Engineer: The target is a bacterial nucleotidyltransferase domain-containing protein: MTTTAHNSQFSLPVEAVAQIQHILATHANIDKALLYGSRAMGTHRPGSDIDLTLIGNIPDDEVQQLIQELEETPLPYKFDVSCMSDIDNASLIDHIQRRGIVFYEK

The starting nanobody, numbered sequentially, is: QVQLVETGGGLVQAGGSLRLSCATSGFIKNVVLMGWYRQAPGKERELVASISNRGRIAYADSVKGRFTISRDNAKNTISLEMNSLKPDDTAVYYCNIFDFGSGYEENWGQGTQVTVSS

In silico complex, binder last:
């Protein structure tokens, strides 16, 4: 068994959390990242997406660069990354307000 | 602390219109997300409309095409124009500033009552 310590707040292994946070920290324009969706609620299934929304003045090119960096890790997850300021879905905004948790803060 | 004061509510017949306004005590220019919620008796508060600092607007499906949100950074206000009102729109309406990263607490005003009679 290769399981490491588990972070129950984020529903992810501690090593995965650390690796994702380190990548986020290399981007000075990211002030905060919120985790939402099934992992924030503790209802995820194996292989569920990691849903993140970013807070900060982050150019579109930098968001795409971040997505590429996350996808280049050996982590077995799909990432759904957005900027909070660009979301135009009321149900999603309400969900993030109610259930989102701070995953990373600069 | 930013203070929020909602105005413009009242009693209106179905099909009528109202314009709500939210005055803030602070500058709203750099606030990431602002919006209007409503709460009917015995129900949870629900998001009605939001507007981001990049100008992205979201509406609940139940109000699309009838309600219009706007913000005026110079006056530090946000507004909700409500047309074609229905009895189901009856609720207390609240404005709110969503601040996920600057240390503000969640801020709710007293709200303004909107009552739509048939």
């Amino acid at each position: 068994m290769t399981t490491t310590a588990h972070n129950s707040q984020f529903s992810l292994p501690v090593e995965a959390v650390a690796q994702i946070q380190h990548i986020l920290a290399t981007h000075a324009n990211i002030d905060k990242a919120l985790l939402y969706g099934s992992r924030a609620m503790g209802t995820h299934r194996p292989g569920s997406d990691i849903d993140l929304t970013l807070i900060g003045n982050i150019p579109d090119d930098e968001v795409q660069q971040l997505i590429q960096e996350l996808e280049e890790t050996p982590l077995p997850y799909k990432f759904d990354v957005s900027c909070m300021s660009d979301i135009d879905n009321a149900s999603l905004i309400d969900h993030i307000q109610r259930r989102g948790i701070v995953f990373y803060e600069k | 602390q930013v203070q929020l004061v909602e105005t413009g509510g009242g009693l209106v017949q179905a099909g009528g219109s109202l314009r709500l306004s939210c005055a803030t005590s602070g500058f709203i220019k750099n606030v990431v997300l602002m919006g209007w919620y409503r709460q009917a008796p015995g129900k949870e508060r629900e998001l009605v409309a939001s507007i981001s600092n990049r100008g992205r607007i979201a509406y609940a499906d139940s109000v699309k095409g009838r309600f219009t949100i706007s913000r005026d950074n110079a006056k530090n206000t946000i507004s909700l124009e409500m047309n074609s009102l229905k009895p189901d729109d009856t609720a207390v309406y609240y404005c709110n500033i969503f601040d996920f990263g600057s240390g503000y607490e969640e801020n709710w005003g007293q709200g303004t009552q909107v009552t739509v009679s048939s």

Analyst: Every structure and binding effect here is computed, not measured.

Engineer: What do the binder changes Ser52Gly, Phe98Gly and Glu106Gly do to binding?

Analyst: They weaken predicted binding. In CDR2, Ser52 hydrogen-bonds to the backbone of target Ser85, while CDR3's Phe98 rests against target Ile93 and Gln97. Glycine gives up that bond and that packing, and either loss could matter. Position 106 has no lasting contact either way.

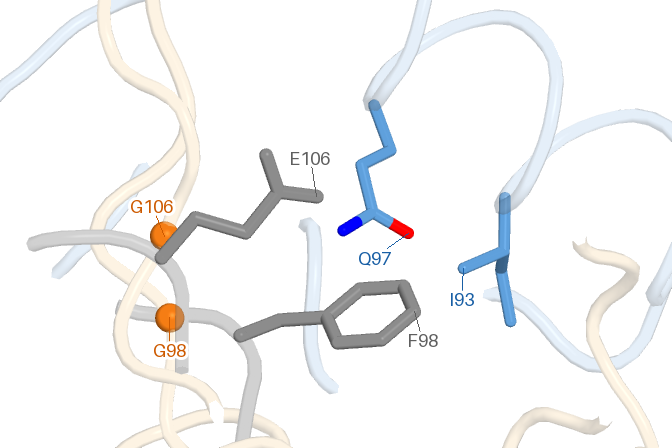
Phe98Gly and Glu106Gly with target Ile93 and Gln97; old side chains are gray, new ones orange and target residues blue. Only one of the repeated predictions is pictured each time, with dashes for its possible hydrogen bonds; some don't hold up in repeat predictions, and the text doesn't count them.

Engineer: If the template, our best design so far, acquires Arg54Asp and Phe100Leu, which way does binding move?

Analyst: Sharply downward, the model predicts, with no reliable pose. Binder Arg54 forms a salt bridge with target Asp86, which aspartate would likely repel. Leucine also replaces a ring touching target Leu34, Ile55 and Met84, so the cause is uncertain.

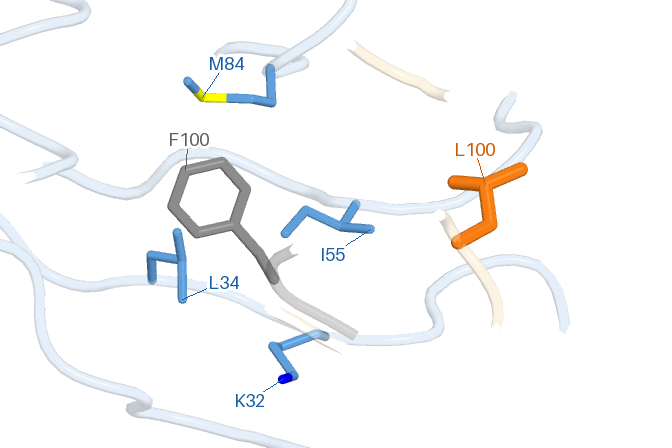
Phe100Leu overlaid on the template's pose, with target Lys32, Leu34, Ile55 and Met84.

Engineer: Up, down or flat after Arg56Lys and Glu106Gln?

Analyst: Up, in the prediction, making this the template. In CDR2, Arg56 touches target Asp86, whereas lysine reaches Asp88 too, plausibly suiting that acidic patch. Gln106 removes a negative charge without making steady contact. Either change could be responsible.

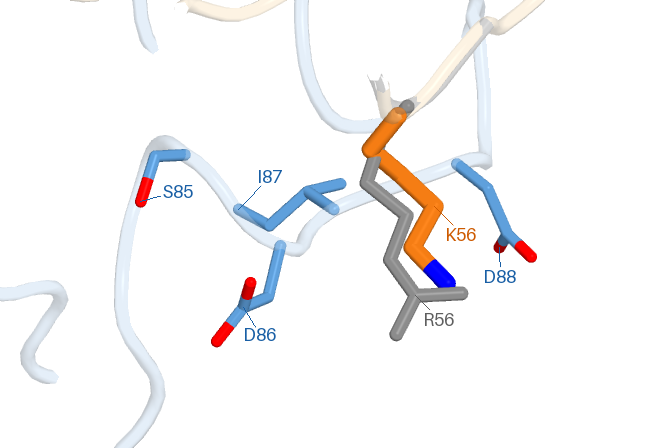
Arg56Lys with target Asp86 and Asp88.

Engineer: Are Ser52Asn and Ala58Tyr beneficial, detrimental or neutral?

Analyst: Severely detrimental, as modelled, leaving no trustworthy pose. These small CDR2 residues sit close to the target, Ser52 against its Ser85 and Ala58 against its Asp88, Asn89 and Ala90. Larger side chains may not fit.

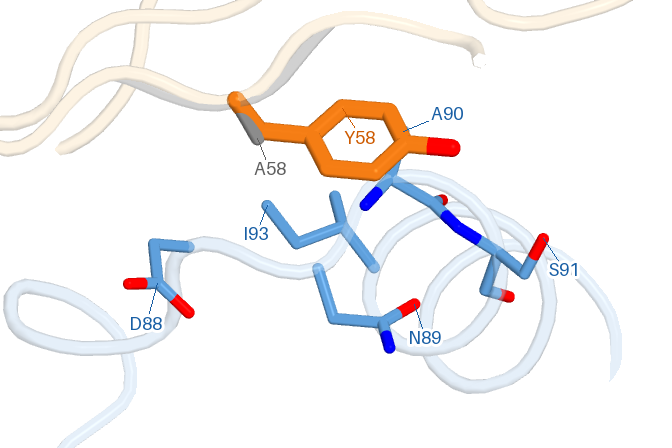
Ala58Tyr overlaid on the template's pose, with target Asp88, Asn89 and Ala90.

Engineer: Does the nanobody bind better with Val32Ile, Leu33Phe and Glu105Trp?

Analyst: No, it is predicted to bind worse. In CDR1, Ile32 gains target Met84, and Phe33 adds target Ile93 to leucine's Met84 contact. Trp105 trades glutamate's hydrogen bond with target Gln97 for packing and a bond to its backbone. However, binder Phe98 loses Ile93 and Phe100 loses Met84, so the added bulk may displace its neighbours.

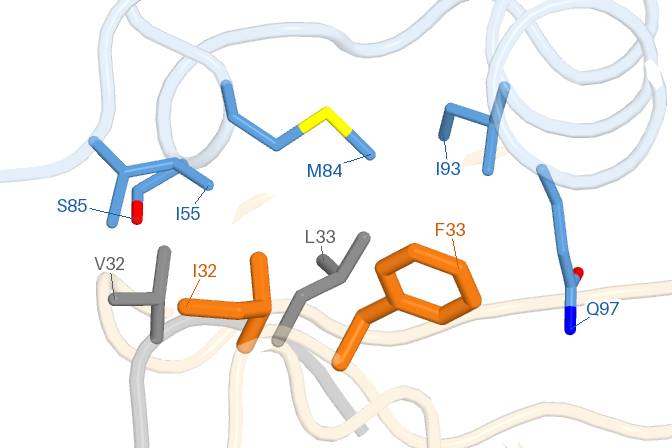
Leu33Phe and Val32Ile with target Ile55, Met84 and Ile93.

Engineer: What do Leu33Thr, Arg54Ile and Phe100Leu do?

Analyst: They weaken computed binding. Thr33 only grazes target Met84, where leucine packs. Ile54 cannot make arginine's salt bridges to target Asp60 and Asp86. Leu100 keeps the backbone bond to target Lys32 but swaps the hydrophobic patch around Leu34 for Asp31. The losses cannot be weighed separately.

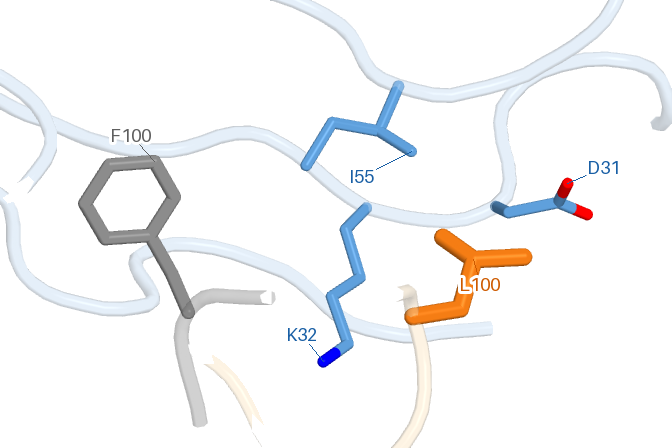
Phe100Leu with target Asp31, Lys32 and Ile55, the template overlaid on the new pose.

Engineer: Suppose the template takes Lys56Tyr and Phe100Tyr. Where does binding go?

Analyst: Downward, the model suggests. Tyr56 drops the positive charge and touches target Asp86 but no longer Asp88. Tyr100 lies against target Ile55, giving up phenylalanine's packing and the backbone bond to target Lys32. Poorer charge matching or the shifted CDR3 could explain it.

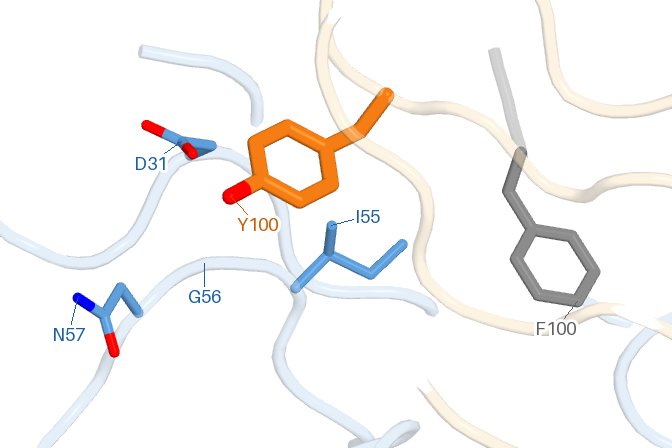
Phe100Tyr with target Asp31 and Ile55, the template overlaid on the new pose.

Engineer: Up, down or flat with Ser52Pro and Asp99His?

Analyst: Down, as computed. Pro52 still touches target Ser85 but lacks serine's hydrogen-bonding hydroxyl. His99 loses aspartate's salt bridge to target Lys32. Binder Arg54 also loses its bridge to target Asp86, and new hydrogen bonds from CDR2 apparently do not compensate.

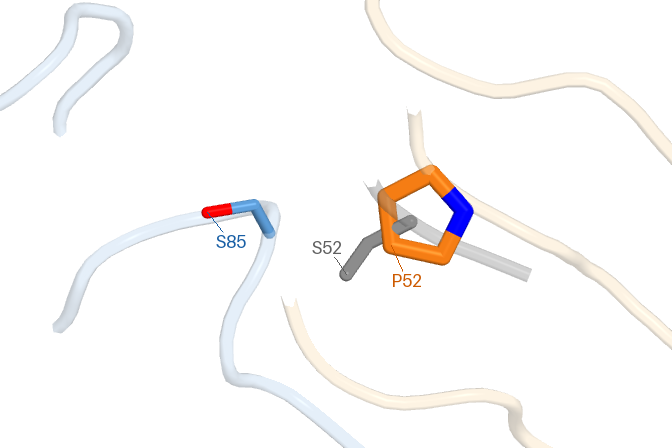
Ser52Pro with target Ser85.

Engineer: Which label fits Val32Ile and Leu33Ile: beneficial, detrimental or neutral?

Analyst: Neutral, by prediction, so the template stays. Ile32 packs against target Ile55, which valine only brushes, and Ile33 preserves leucine's contact with target Met84. These hydrophobic side chains seem largely interchangeable here.

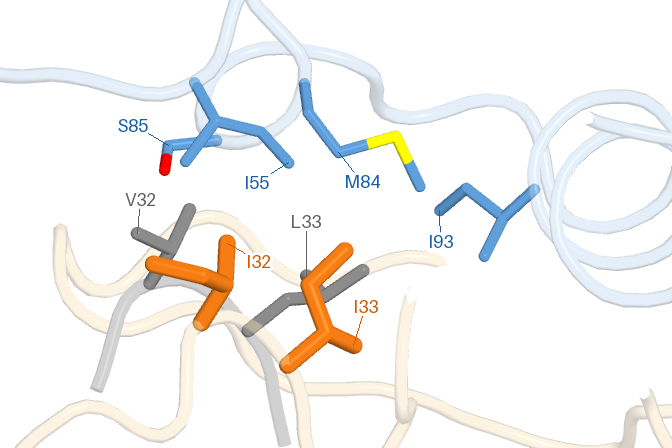
Val32Ile and Leu33Ile with target Ile55 and Met84.

Engineer: Is binding better with Ser50Leu, Ala58Lys and Glu105Tyr?

Analyst: No, the prediction is far worse, with no dependable pose. Binder Ser50 skims target Ile93, Ala58 fits against the target's Asp88 to Ala90 stretch, and Glu105 bonds to target Gln97. All three grow, and crowding at 58 is a possible cause shared with the Ala58Tyr trial.

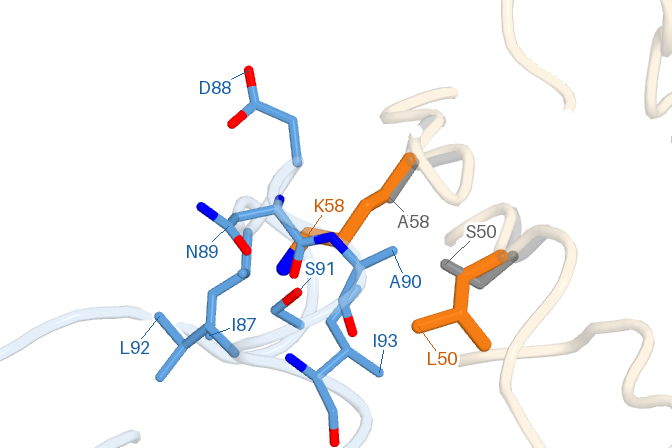
Ala58Lys and Ser50Leu overlaid on the template's pose, with target Asp88, Ala90 and Ile93.

Engineer: What do Phe98Trp and Phe100Trp do to binding?

Analyst: Nothing notable; predicted binding holds steady and the template stays. Trp98 leaves target Ile93 and takes over Phe100's contacts with target Leu34, Met84, Ile96 and Gln97. Trp100 moves to target Asp31, Lys32 and Ile55. One ring seems able to replace another on that hydrophobic patch.

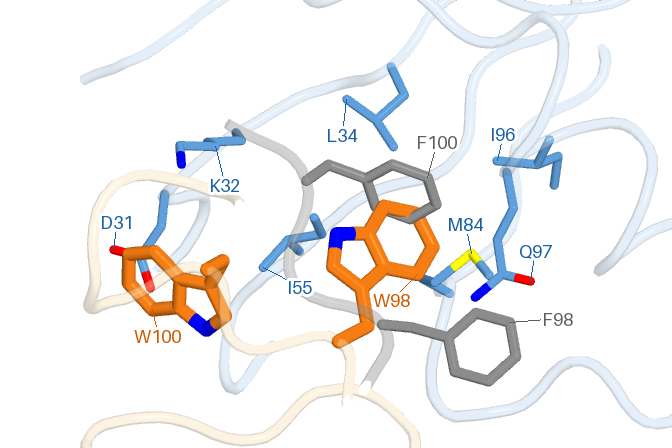
Phe98Trp and Phe100Trp with target Lys32, Leu34, Ile55 and Met84, the template overlaid on the new pose.

Engineer: If the template gains Leu33Ile, Tyr59Phe and Phe100Ala, which way does binding move?

Analyst: Upward, the model says, and this becomes the template. Ala100 sheds the ring's packing but keeps the backbone bond to target Lys32, while binder Phe98 shifts from target Ile93 onto Leu34 and Ile55. Ile33 still meets target Met84, and position 59 still just grazes target Ala90. Alanine may make room for Phe98, though no trial isolates it.

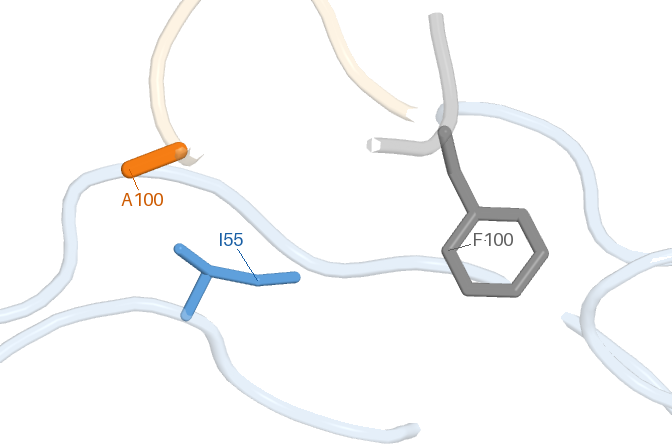
Phe100Ala with target Ile55, the previous template overlaid on the new pose.

Engineer: Up, down or flat after Val32Ser, Ala58Thr and Phe98Tyr?

Analyst: Far down, as predicted. Ser32 loses valine's packing on target Met84. The larger Thr58 exchanges target Asn89 for Ile93. Tyr98 keeps the ring's contacts and adds a hydrogen bond to target Lys32. Polar groups may suit these snug sites poorly, but the contacts don't explain so large a drop.

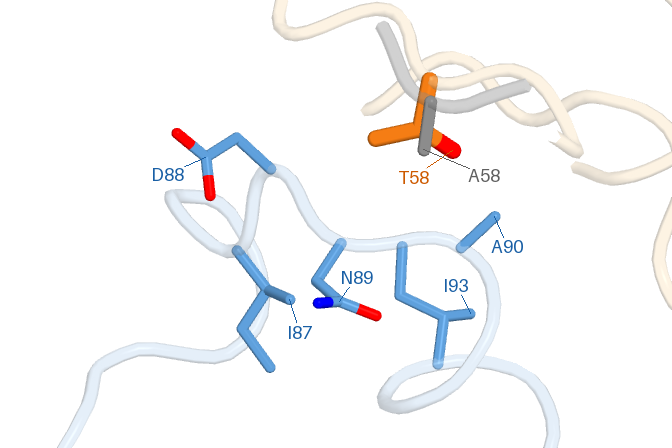
Ala58Thr with target Asp88, Asn89, Ala90 and Ile93.

Engineer: Beneficial, detrimental or neutral: Val32Ile and Ser102Leu?

Analyst: Neutral in the model, so neither is kept. Ile32 retains target Met84 and trades Ser85 for Ile55, which binder Phe98 loses. In CDR3, Ser102 hardly reaches target Lys32, and leucine finds no steady partner. Packing seems merely redistributed.

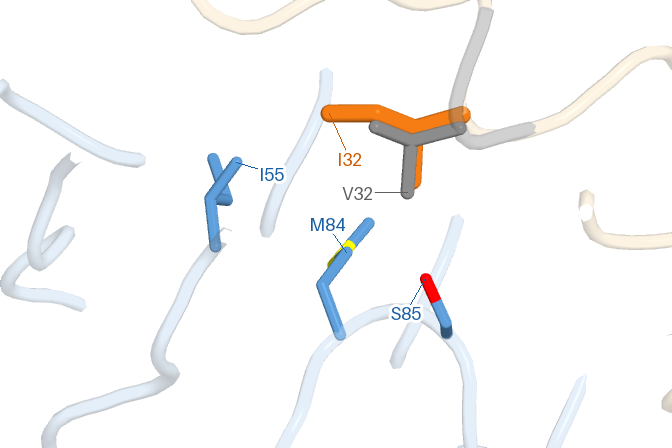
Val32Ile with target Ile55, Met84 and Ser85.

Engineer: Does it bind better with Ile33Trp, Arg54Ile and Phe98Trp?

Analyst: No, predicted binding is much worse. Trp33 extends beyond target Met84 to Ile87 and Ile93, and Trp98 swaps target Ile55 for Ile96 and Gln97. Ile54 forfeits the salt bridge to target Asp86, and binder Glu44 loses its bridge to target Arg98. Extra packing apparently cannot offset the lost charge pairs, or the two tryptophans fit poorly.

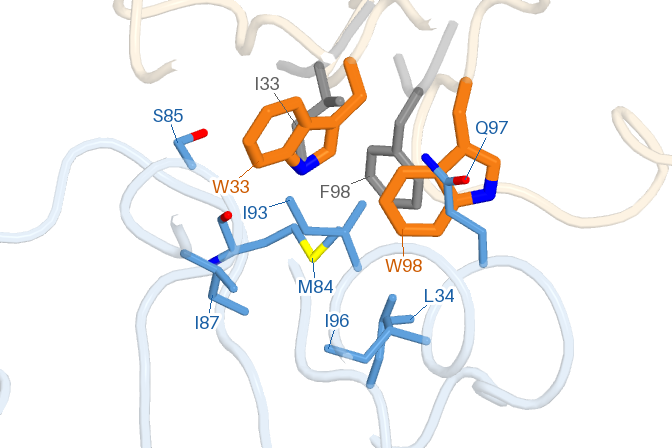
Ile33Trp and Phe98Trp with target Leu34, Met84, Ile93 and Gln97.

Engineer: What do Asp99Ser, Ser102Asp and Tyr104Val do?

Analyst: They strengthen predicted binding and are kept. In CDR3, Val104 packs on target Leu34 and Val102 instead of tyrosine's Met84 and Gln97, and binder Gln106 gains a bond to Gln97's backbone. Position 99 has no steady contact before or after. Asp102, replacing a serine that brushes target Lys32, sits near target Glu105, a like-charge pairing that doesn't explain the gain. Valine's hydrophobic fit may help, but it isn't isolated.

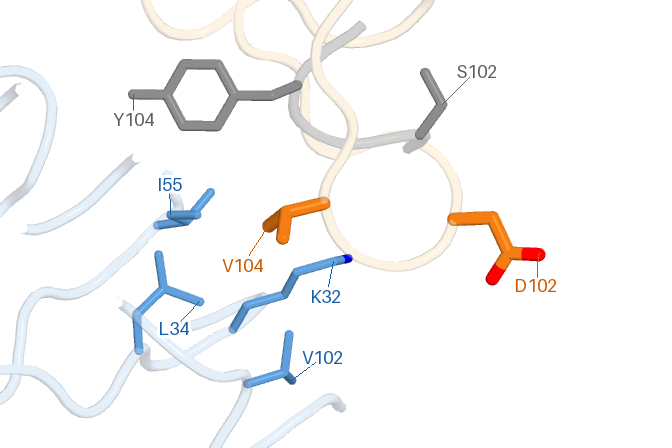
Tyr104Val and Ser102Asp with target Lys32, Leu34 and Val102, the previous template overlaid on the new pose.

Engineer: Which design is best overall?

Analyst: This latest one, predicted to bind far better than the start, with a confidently modelled interface. It carries Leu33Ile, Arg56Lys, Tyr59Phe, Asp99Ser, Phe100Ala, Ser102Asp, Tyr104Val and Glu106Gln: QVQLVETGGGLVQAGGSLRLSCATSGFIKNVVIMGWYRQAPGKERELVASISNRGKIAFADSVKGRFTISRDNAKNTISLEMNSLKPDDTAVYYCNIFSAGDGVEQNWGQGTQVTVSS

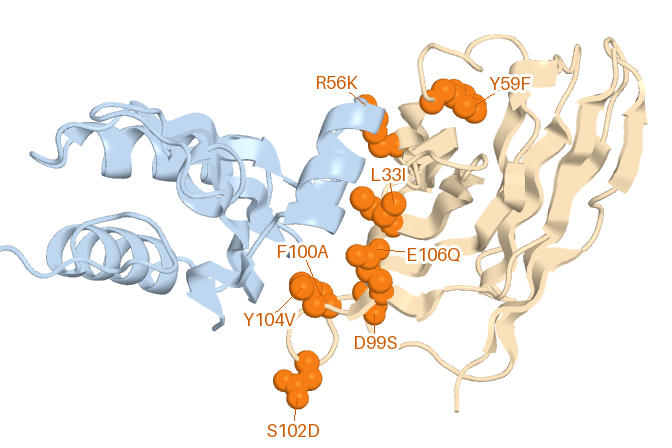
The final complex, target pale blue and binder pale orange, with changed side chains as orange spheres.

Engineer: What does this target want from a binder?

Analyst: The predictions favor hydrophobic cover for the target's Leu34, Ile55, Met84 and Ile93, supplied by medium aliphatic residues at binder 32 and 33, a ring at 98, and compact side chains at 100 and 104. The target's Asp86 and Asp88 suit positive partners, namely binder Arg54 and Lys56. Binder Ser52 bonds to target Ser85, and Ala58 fits closely against target Ala90. Framework residues Tyr37, Arg45 and Leu47 hold the target helix from Ala90 to Arg98.

The predictions discourage removing the positive charge at binder 54 or 56, replacing Ser52, enlarging Ala58, or putting a ring at 33. Every trial combines changes, so these preferences are inferences, and added contacts alone do not promise better predicted binding.